The target is the toxin RelG.

Target sequence: MSGYELRITSSAAKSLMKLPRVEQKRIRTAVDALPADPRPHGVTKLSGTTDSYRIRVGNYRIVYTIDDGELIIVVVRIGHRKEVYNR

Starting nanobody, numbered sequentially along the chain: AVQLQASGGGFVQPGGSLRLSCAASGFNVDDYTIGWFRQAPGKEREFVSAILWALGWTYYADSVKGRFTISRDNSKNTVYLQMNSLRAEDTATYYCAAVRLYITEKAERYDYWGQGTQVTVSS

Modelled complex:
């Protein structure tokens, strides 16, 4: 019902498939919530890019972009919190 | 060539069940969402259910939750829609469709469309 549509990149989907199913379910819950709440509490806006954001789900970080003009959210990257941005 | 072939429609009594199939060919299903839409005479095409193939994530319109189940068979590149507890308002032509990497209920986003299969629920 939200105004935002959701996309996921091929690489993000492949990364997610490699995770244990419990973690996939947790991440899915967070991703499915983004259209209704694109900038949830605790979100980090990433420097050096426009409209790129990161949320944390357990030991994983999810990087996504928001296009407020087209109302599209793209999940770009999913990885372990230690490895997502090499930090 | 890209093809989506929907089948499995028919006549059924209220409370009955049907299983629709959508066989996909001509593209890599791993990058696609496969969706079911339906259209009754005089009404707009409406979203029924969808599956994001790679992850197996399923989505349902509120009107069908708990009654319909979407699934996939990787070995056959086929999506199924199991329709249980059918009602007269489920009577419609059912279409399967595909879109690359969107999770969406919007019919206009879907790039490929199959032929419809008729479902008629009547006592």
């Amino acid at each position: 019902m939200s105004g935002y549509e959701l996309r996921i990149t091929s690489s993000a989907a492949k990364s997610l498939m490699k995770l244990p199913r419990v973690e996939q379910k947790r991440i899915r819950t967070a991703v499915d919530a983004l259209p209704a709440d694109p900038r949830p509490h605790g979100v980090t806006k990433l420097s050096g890019t426009t409209d790129s954001y990161r949320i944390r789900v357990g030991n994983y970080r999810i990087v996504y972009t928001i296009d407020d003009g087209e109302l599209i959210i793209v999940v770009v990257r999913i990885g372990h919190r230690k490895e997502v941005y090499n930090r | 060539a890209v093809q989506l072939q929907a089948s499995g429609g028919g006549f059924v009594q209220p409370g009955g069940s049907l299983r629709l199939s959508c066989a996909a060919s001509g593209f890599n299903v791993d990058d696609y969402t496969i969706g079911w839409f339906r259209q009754a005479p005089g009404k707009e095409r409406e979203f029924v259910s969808a599956i994001l193939w790679a992850l197996g994530w399923t989505y349902y319109a509120d009107s069908v939750k708990g009654r319909f189940t979407i699934s996939r068979d990787n070995s056959k590149n086929t999506v199924y829609l199991q329709m249980n507890s059918l009602r007269a308002e489920d009577t419609a032509t059912y279409y399967c469709a595909a879109v690359r990497l969107y999770i969406t209920e919007k019919a206009e986003r879907y790039d490929y469309w199959g032929q419809g299969t008729q479902v008629t629920v009547s006592s």

All structures and binding outcomes here are predicted, not measured.

What does Ala54→Leu/Tyr102→Arg/Ile103→Val do to the starting nanobody, where these residues respectively graze target Met17, rest against target Arg7 and pair backbones with target Leu6? It is predicted to destabilize the complex greatly, so the start remains the working design. Leu54 and Val103 add packing, and Arg102 forms a salt bridge with target Glu5, but binder Lys106 loses its own. That loss and repulsion between Arg102 and target Arg7 may outweigh the gains.

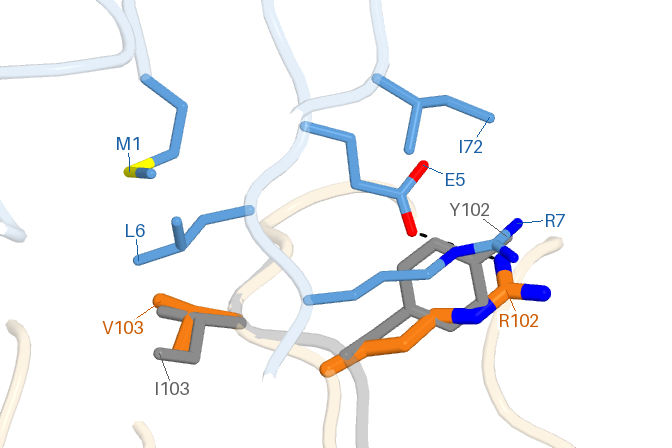
Tyr102→Arg/Ile103→Val, with old side chains gray, new ones orange, and target Met1, Glu5, Leu6, Arg7 and Ile72 blue. Here and below, any dashes link polar atoms that lie close in one sampled model; the discussion ignores those that don't recur across predictions.

How does Tyr102→Ile/Ala107→Pro fare, replacing the ring against target Arg7 and an alanine with no lasting contact? The predicted complex is destabilized. Ile102 still meets Arg7 and packing grows elsewhere, so the contacts do not explain the result.

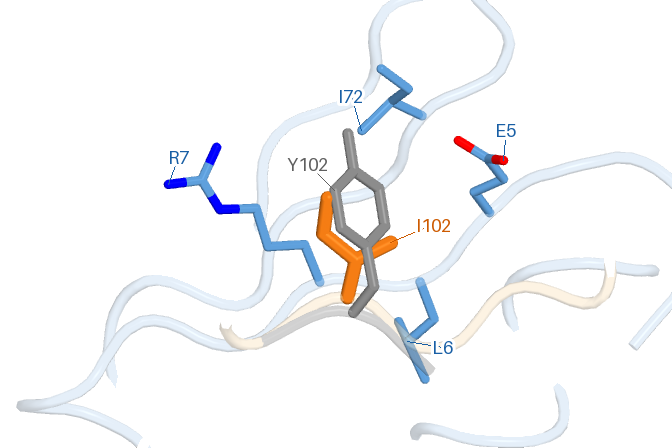
Tyr102→Ile beside target Glu5, Leu6, Arg7 and Ile72.

What about Leu55→Phe/Ile103→Leu, where the leucine lies against target Leu16 and Met17, and the isoleucine against target Leu6? Strong destabilization is predicted. The mutant cannot be placed reliably; perhaps one or both hydrophobic sites are sensitive to shape.

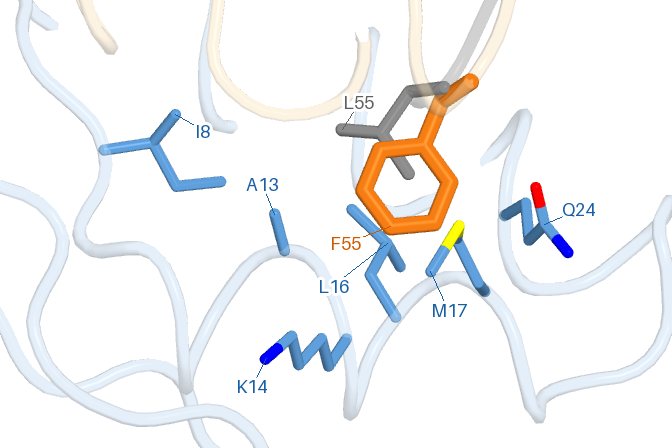
Leu55→Phe laid onto the earlier pose, near target Ala13, Leu16 and Met17.

Binder Tyr32 has no steady contact, Leu101 pairs backbones with target Ile8 and touches target Ser10, and Thr104 hydrogen-bonds to target Glu5. What follows from Tyr32→Ile/Leu101→Gly/Thr104→Ser? The mutations are predicted to destabilize the complex severely, leaving its geometry uncertain. Glycine may make the paired stretch of CDR3 too flexible, though its effect is not isolated.

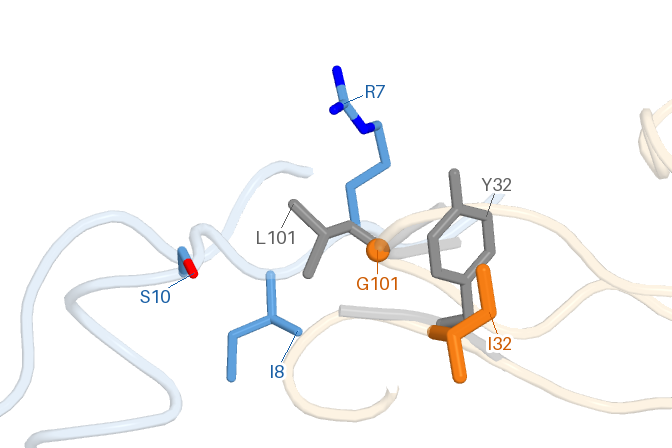
Leu101→Gly/Tyr32→Ile laid onto the earlier pose, with target Arg7, Ile8 and Ser10.

What happens with Tyr102→Glu/Thr104→Ser/Arg109→Ser, which alters the packing against target Arg7 and both a hydrogen bond and a salt bridge to target Glu5? The prediction is a large destabilization. No dependable arrangement emerges, possibly because serine cannot replace the charge pairing of Arg109.

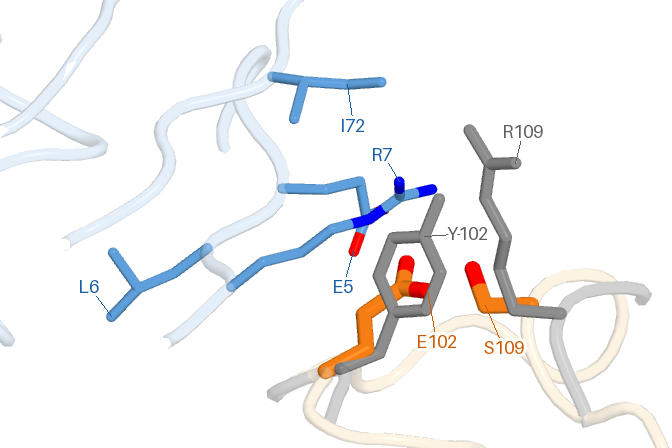
Tyr102→Glu/Arg109→Ser with target Glu5, Leu6, Arg7 and Ile72.

And Leu52→Met/Arg109→Asn, where the leucine only brushes target Ile8 and the arginine pairs with target Glu5? This is predicted to destabilize the complex heavily. The binding mode is unresolved, and the missing positive charge is again a plausible cause.

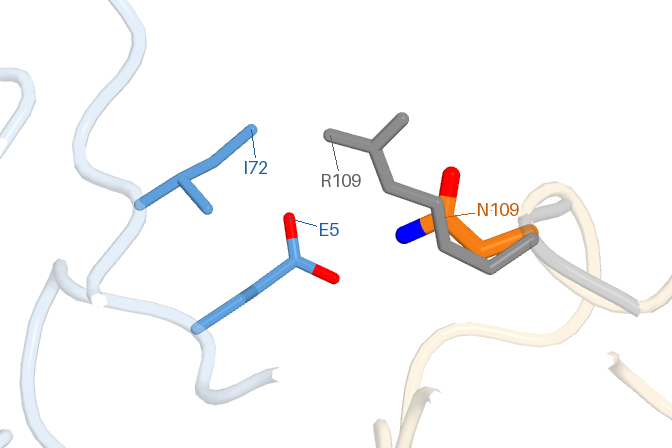
Arg109→Asn laid onto the earlier pose, near target Glu5 and Ile72.

Binder Arg100 sits near the like charge of target Arg7, while Arg109 bridges to target Glu5. How does Arg100→Phe/Arg109→Gly compare? The modelled complex is greatly destabilized, with no trustworthy pose. Any relief from repulsion seems too small to offset the other changes.

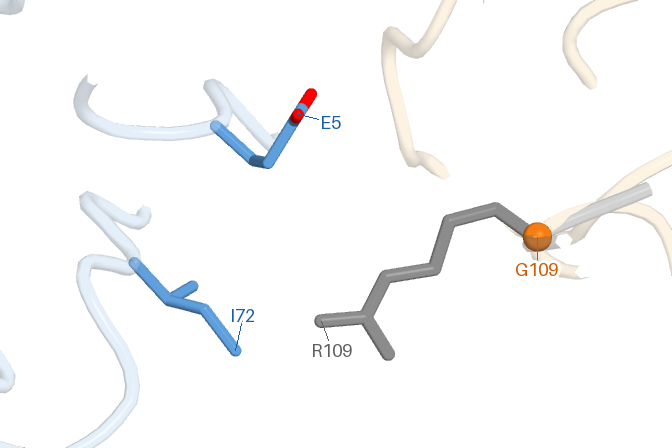
Arg109→Gly with target Glu5 and Ile72.

What comes of Tyr102→Leu/Lys106→Arg, changing the ring on target Arg7 and a lysine salt-bridged to target Glu5? The pair is predicted to stabilize the complex, and this mutant becomes the working design. Both interactions survive, and binder Arg100 trades its unfavorable approach to Arg7 for a backbone hydrogen bond. Binder Leu55 shifts from target Met17 to Ala13, and binder Trp57 reaches target Ile8. The loops may settle better, though neither mutation can be credited alone.

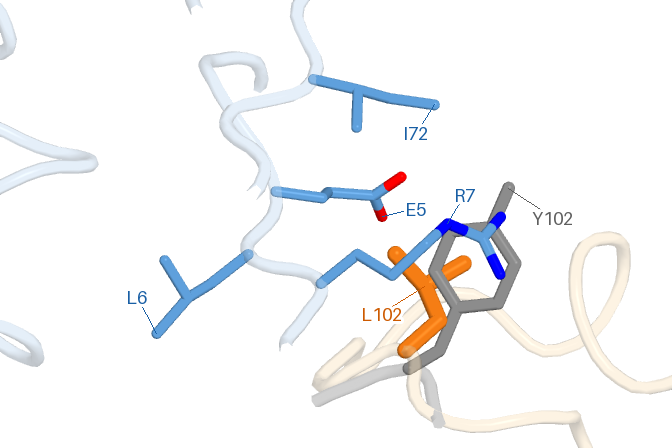
Tyr102→Leu beside target Glu5, Leu6, Arg7 and Ile72.

Binder Asp30 has no regular partner, Ala54 grazes target Met17, and Thr58 makes a backbone hydrogen bond to target Arg28. What does Asp30→Asn/Ala54→Leu/Thr58→Pro do? Predicted stability is essentially unchanged, so the working design stays. Pro58 keeps the bond, and Leu54 covers target Ala13, Lys14 and Met17, but the added contact brings no net benefit here.

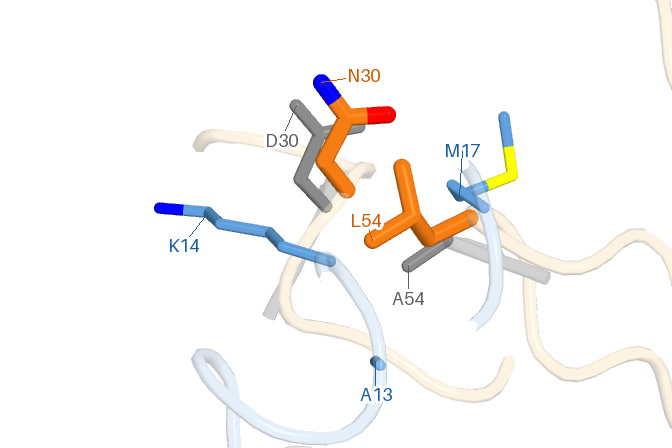
Ala54→Leu/Asp30→Asn with target Ala13, Lys14 and Met17.

How about Tyr59→Glu/Thr104→Lys, replacing hydrogen-bond partners of target Asp32 and Glu5, respectively? These mutations are predicted to destabilize the complex sharply. Glu59 gains a salt bridge to target Arg28 but lies near Asp32, Lys104 moves against target Leu6 and Asp32, and binder Arg106 loses its bridge to Glu5. Repulsion between acids and a disturbed hold on Glu5 are likely costs.

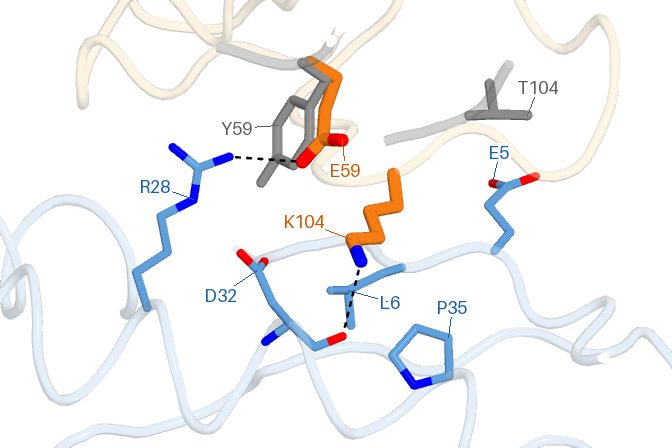
Thr104→Lys/Tyr59→Glu among target Glu5, Leu6, Arg28 and Asp32.

What is the effect of Arg106→Asn/Arg109→Ile, given that both arginines form salt bridges with target Glu5? A major destabilization is predicted, and the nanobody finds no clear placement. Neutral side chains probably cannot anchor that acid as the arginines do.

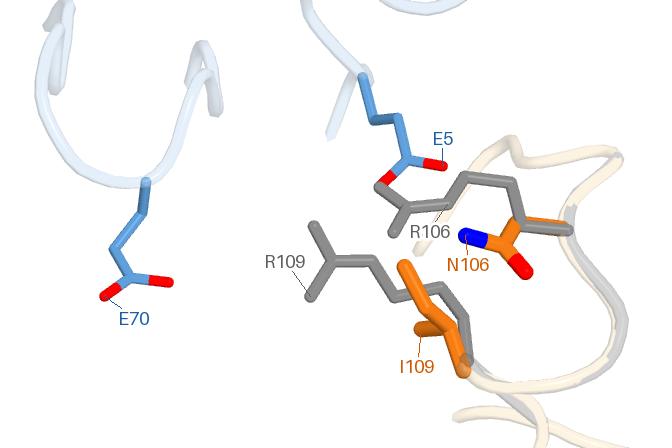
Arg109→Ile/Arg106→Asn laid onto the earlier pose, near target Glu5 and Glu70.

Binder Ala54 scarcely reaches target Met17, while Leu101 pairs with the backbone of target Ile8 and now leans on target Thr9. Where does Ala54→Leu/Leu101→Met lead? It stabilizes the predicted complex and is carried into the working design. Met101 keeps the backbone bond, and binder Leu54 and Leu55 both contact Met17. Burying that methionine may help, but Leu54 also appeared in mutants that brought no gain, so its companions seem to matter.

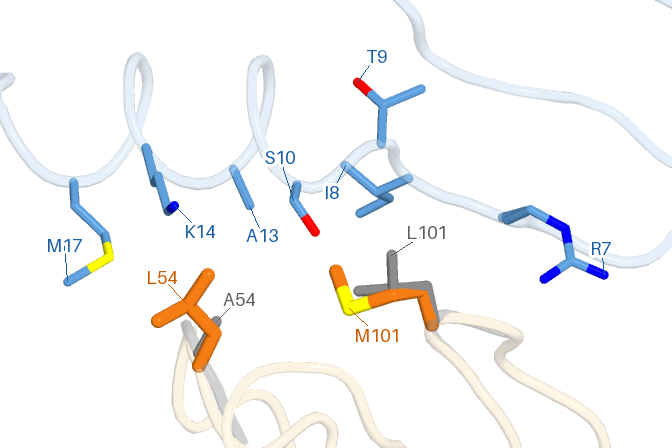
Leu101→Met/Ala54→Leu with target Ile8, Thr9, Ala13 and Met17.

What if Ile103→Val/Thr104→Gly trims the side chains that pack against target Leu6 and hydrogen-bond to target Glu5? The computed effect is to destabilize the complex. Val103 retains the backbone pairing but loses the packing, and Gly104 hardly reaches Glu5. Giving up both contacts together may be the cost.

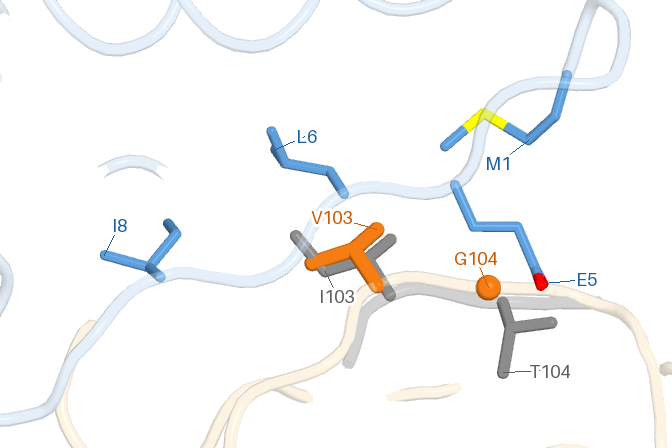
Ile103→Val/Thr104→Gly beside target Met1, Glu5, Leu6 and Ile8.

Binder Asp31 hydrogen-bonds to target Ser10, and Thr104 to target Glu5, which binder Glu105 only skims. How does Asp31→Glu/Thr104→Gly/Glu105→Lys turn out? Predicted to stabilize the complex, it becomes the working design. Glu31 keeps the Ser10 bond, while binder Lys105 and Arg106 gain backbone hydrogen bonds to Glu5. These bonds, with a base replacing an acid near Glu5, may more than compensate for the lost threonine.

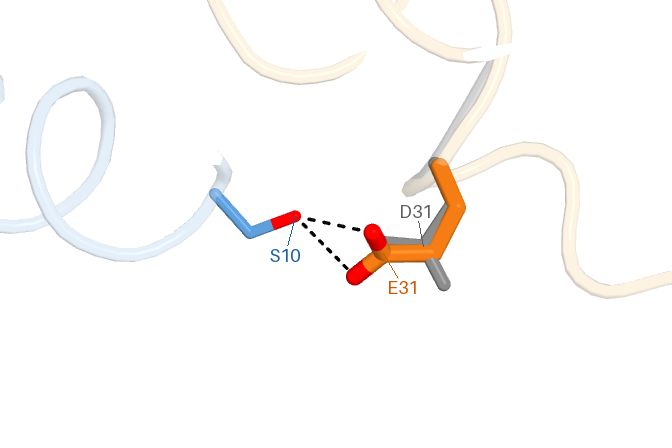
Asp31→Glu beside target Ser10.

What results from Tyr59→Phe/Ile103→Val/Arg106→Ser, at residues bonded to target Asp32, Leu6 and Glu5, respectively? The complex is predicted to be about as stable, and the mutant is not kept. Phe59 loses Asp32 and Ser106 loses the salt bridge, while Val103 packs along target Leu6, Arg7 and Ile8. That packing may offset the losses, with binder Arg109 still available to Glu5.

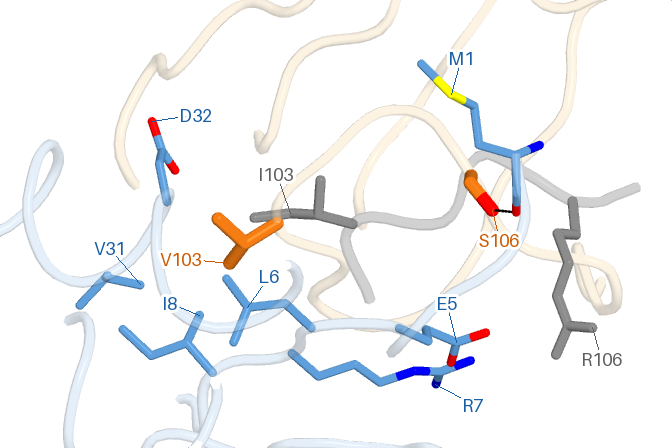
Ile103→Val/Arg106→Ser with target Glu5, Leu6, Arg7 and Ile8.

Binder Asp30 and Trp53 lack steady contacts, and Gly104 just brushes target Glu5. What does Asp30→Asn/Trp53→Phe/Gly104→Thr bring? Predicted stability holds level, and the working design stands. Thr104 regains its hydrogen bond to Glu5 as binder Lys105 and Arg106 lose their backbone bonds, suggesting alternative ways to hold the same residue.

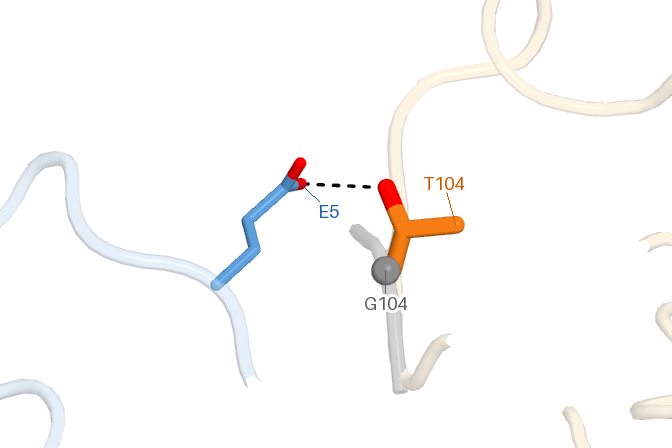
Gly104→Thr beside target Glu5.

How does Asp30→Asn/Ile103→Val behave, changing a residue without a steady partner and one lying against target Leu6? It neither stabilizes nor destabilizes the modelled complex appreciably, and is not adopted. Val103 keeps both the backbone bond and the packing, so the smaller branched side chain appears sufficient here.

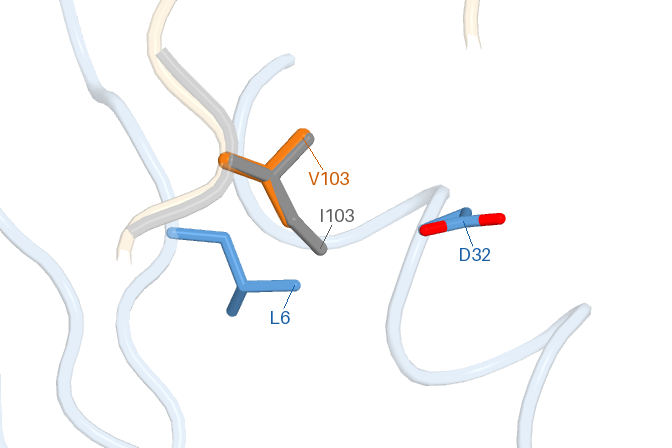
Ile103→Val with target Leu6 and Asp32.

The best design overall carries Asp31→Glu/Ala54→Leu/Leu101→Met/Tyr102→Leu/Thr104→Gly/Glu105→Lys/Lys106→Arg. Its interface is confidently modelled, and its complex is predicted to be far more stable than the starting one.

Final sequence: AVQLQASGGGFVQPGGSLRLSCAASGFNVDEYTIGWFRQAPGKEREFVSAILWLLGWTYYADSVKGRFTISRDNSKNTVYLQMNSLRAEDTATYYCAAVRMLIGKRAERYDYWGQGTQVTVSS

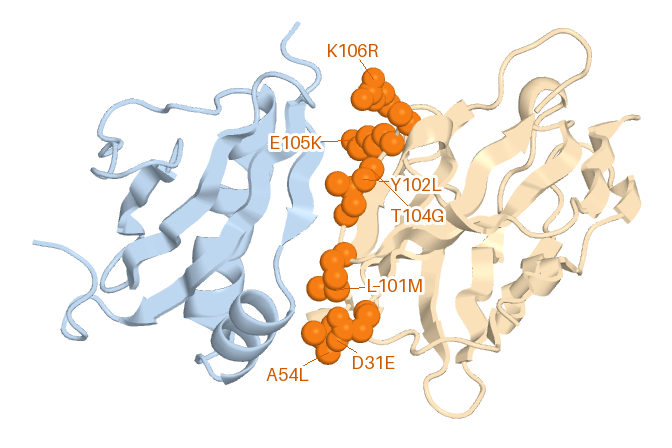
The final complex, with RelG pale blue, the nanobody pale orange and side chains that differ from the start as orange spheres.

Against RelG, the predictions favor a CDR3 that pairs with the target's strand, with binder positions 101 and 103 bonding to the backbones of target Ile8 and Leu6. Methionine or leucine suits 101, leucine at 102 rests on target Arg7, and isoleucine suits 103, where valine is sometimes tolerated. They also favor positive charge around target Glu5, above all binder Arg109: every mutant lacking it fares far worse, although each carries other mutations. Binder Lys105 and Arg106 add support, the latter apparently replaceable.

On the target's helices, the favored binder puts leucines at 54 and 55 against target Met17, Trp57 against target Leu16 and Arg28, an uncharged aromatic at 59 near target Asp32, and an acid at 31 to hydrogen-bond with target Ser10. Judging from combined mutations, the choices to avoid are a charge at binder position 102, an acid at 59, glycine at 101, lysine at 104, and phenylalanine at 55 together with leucine at 103.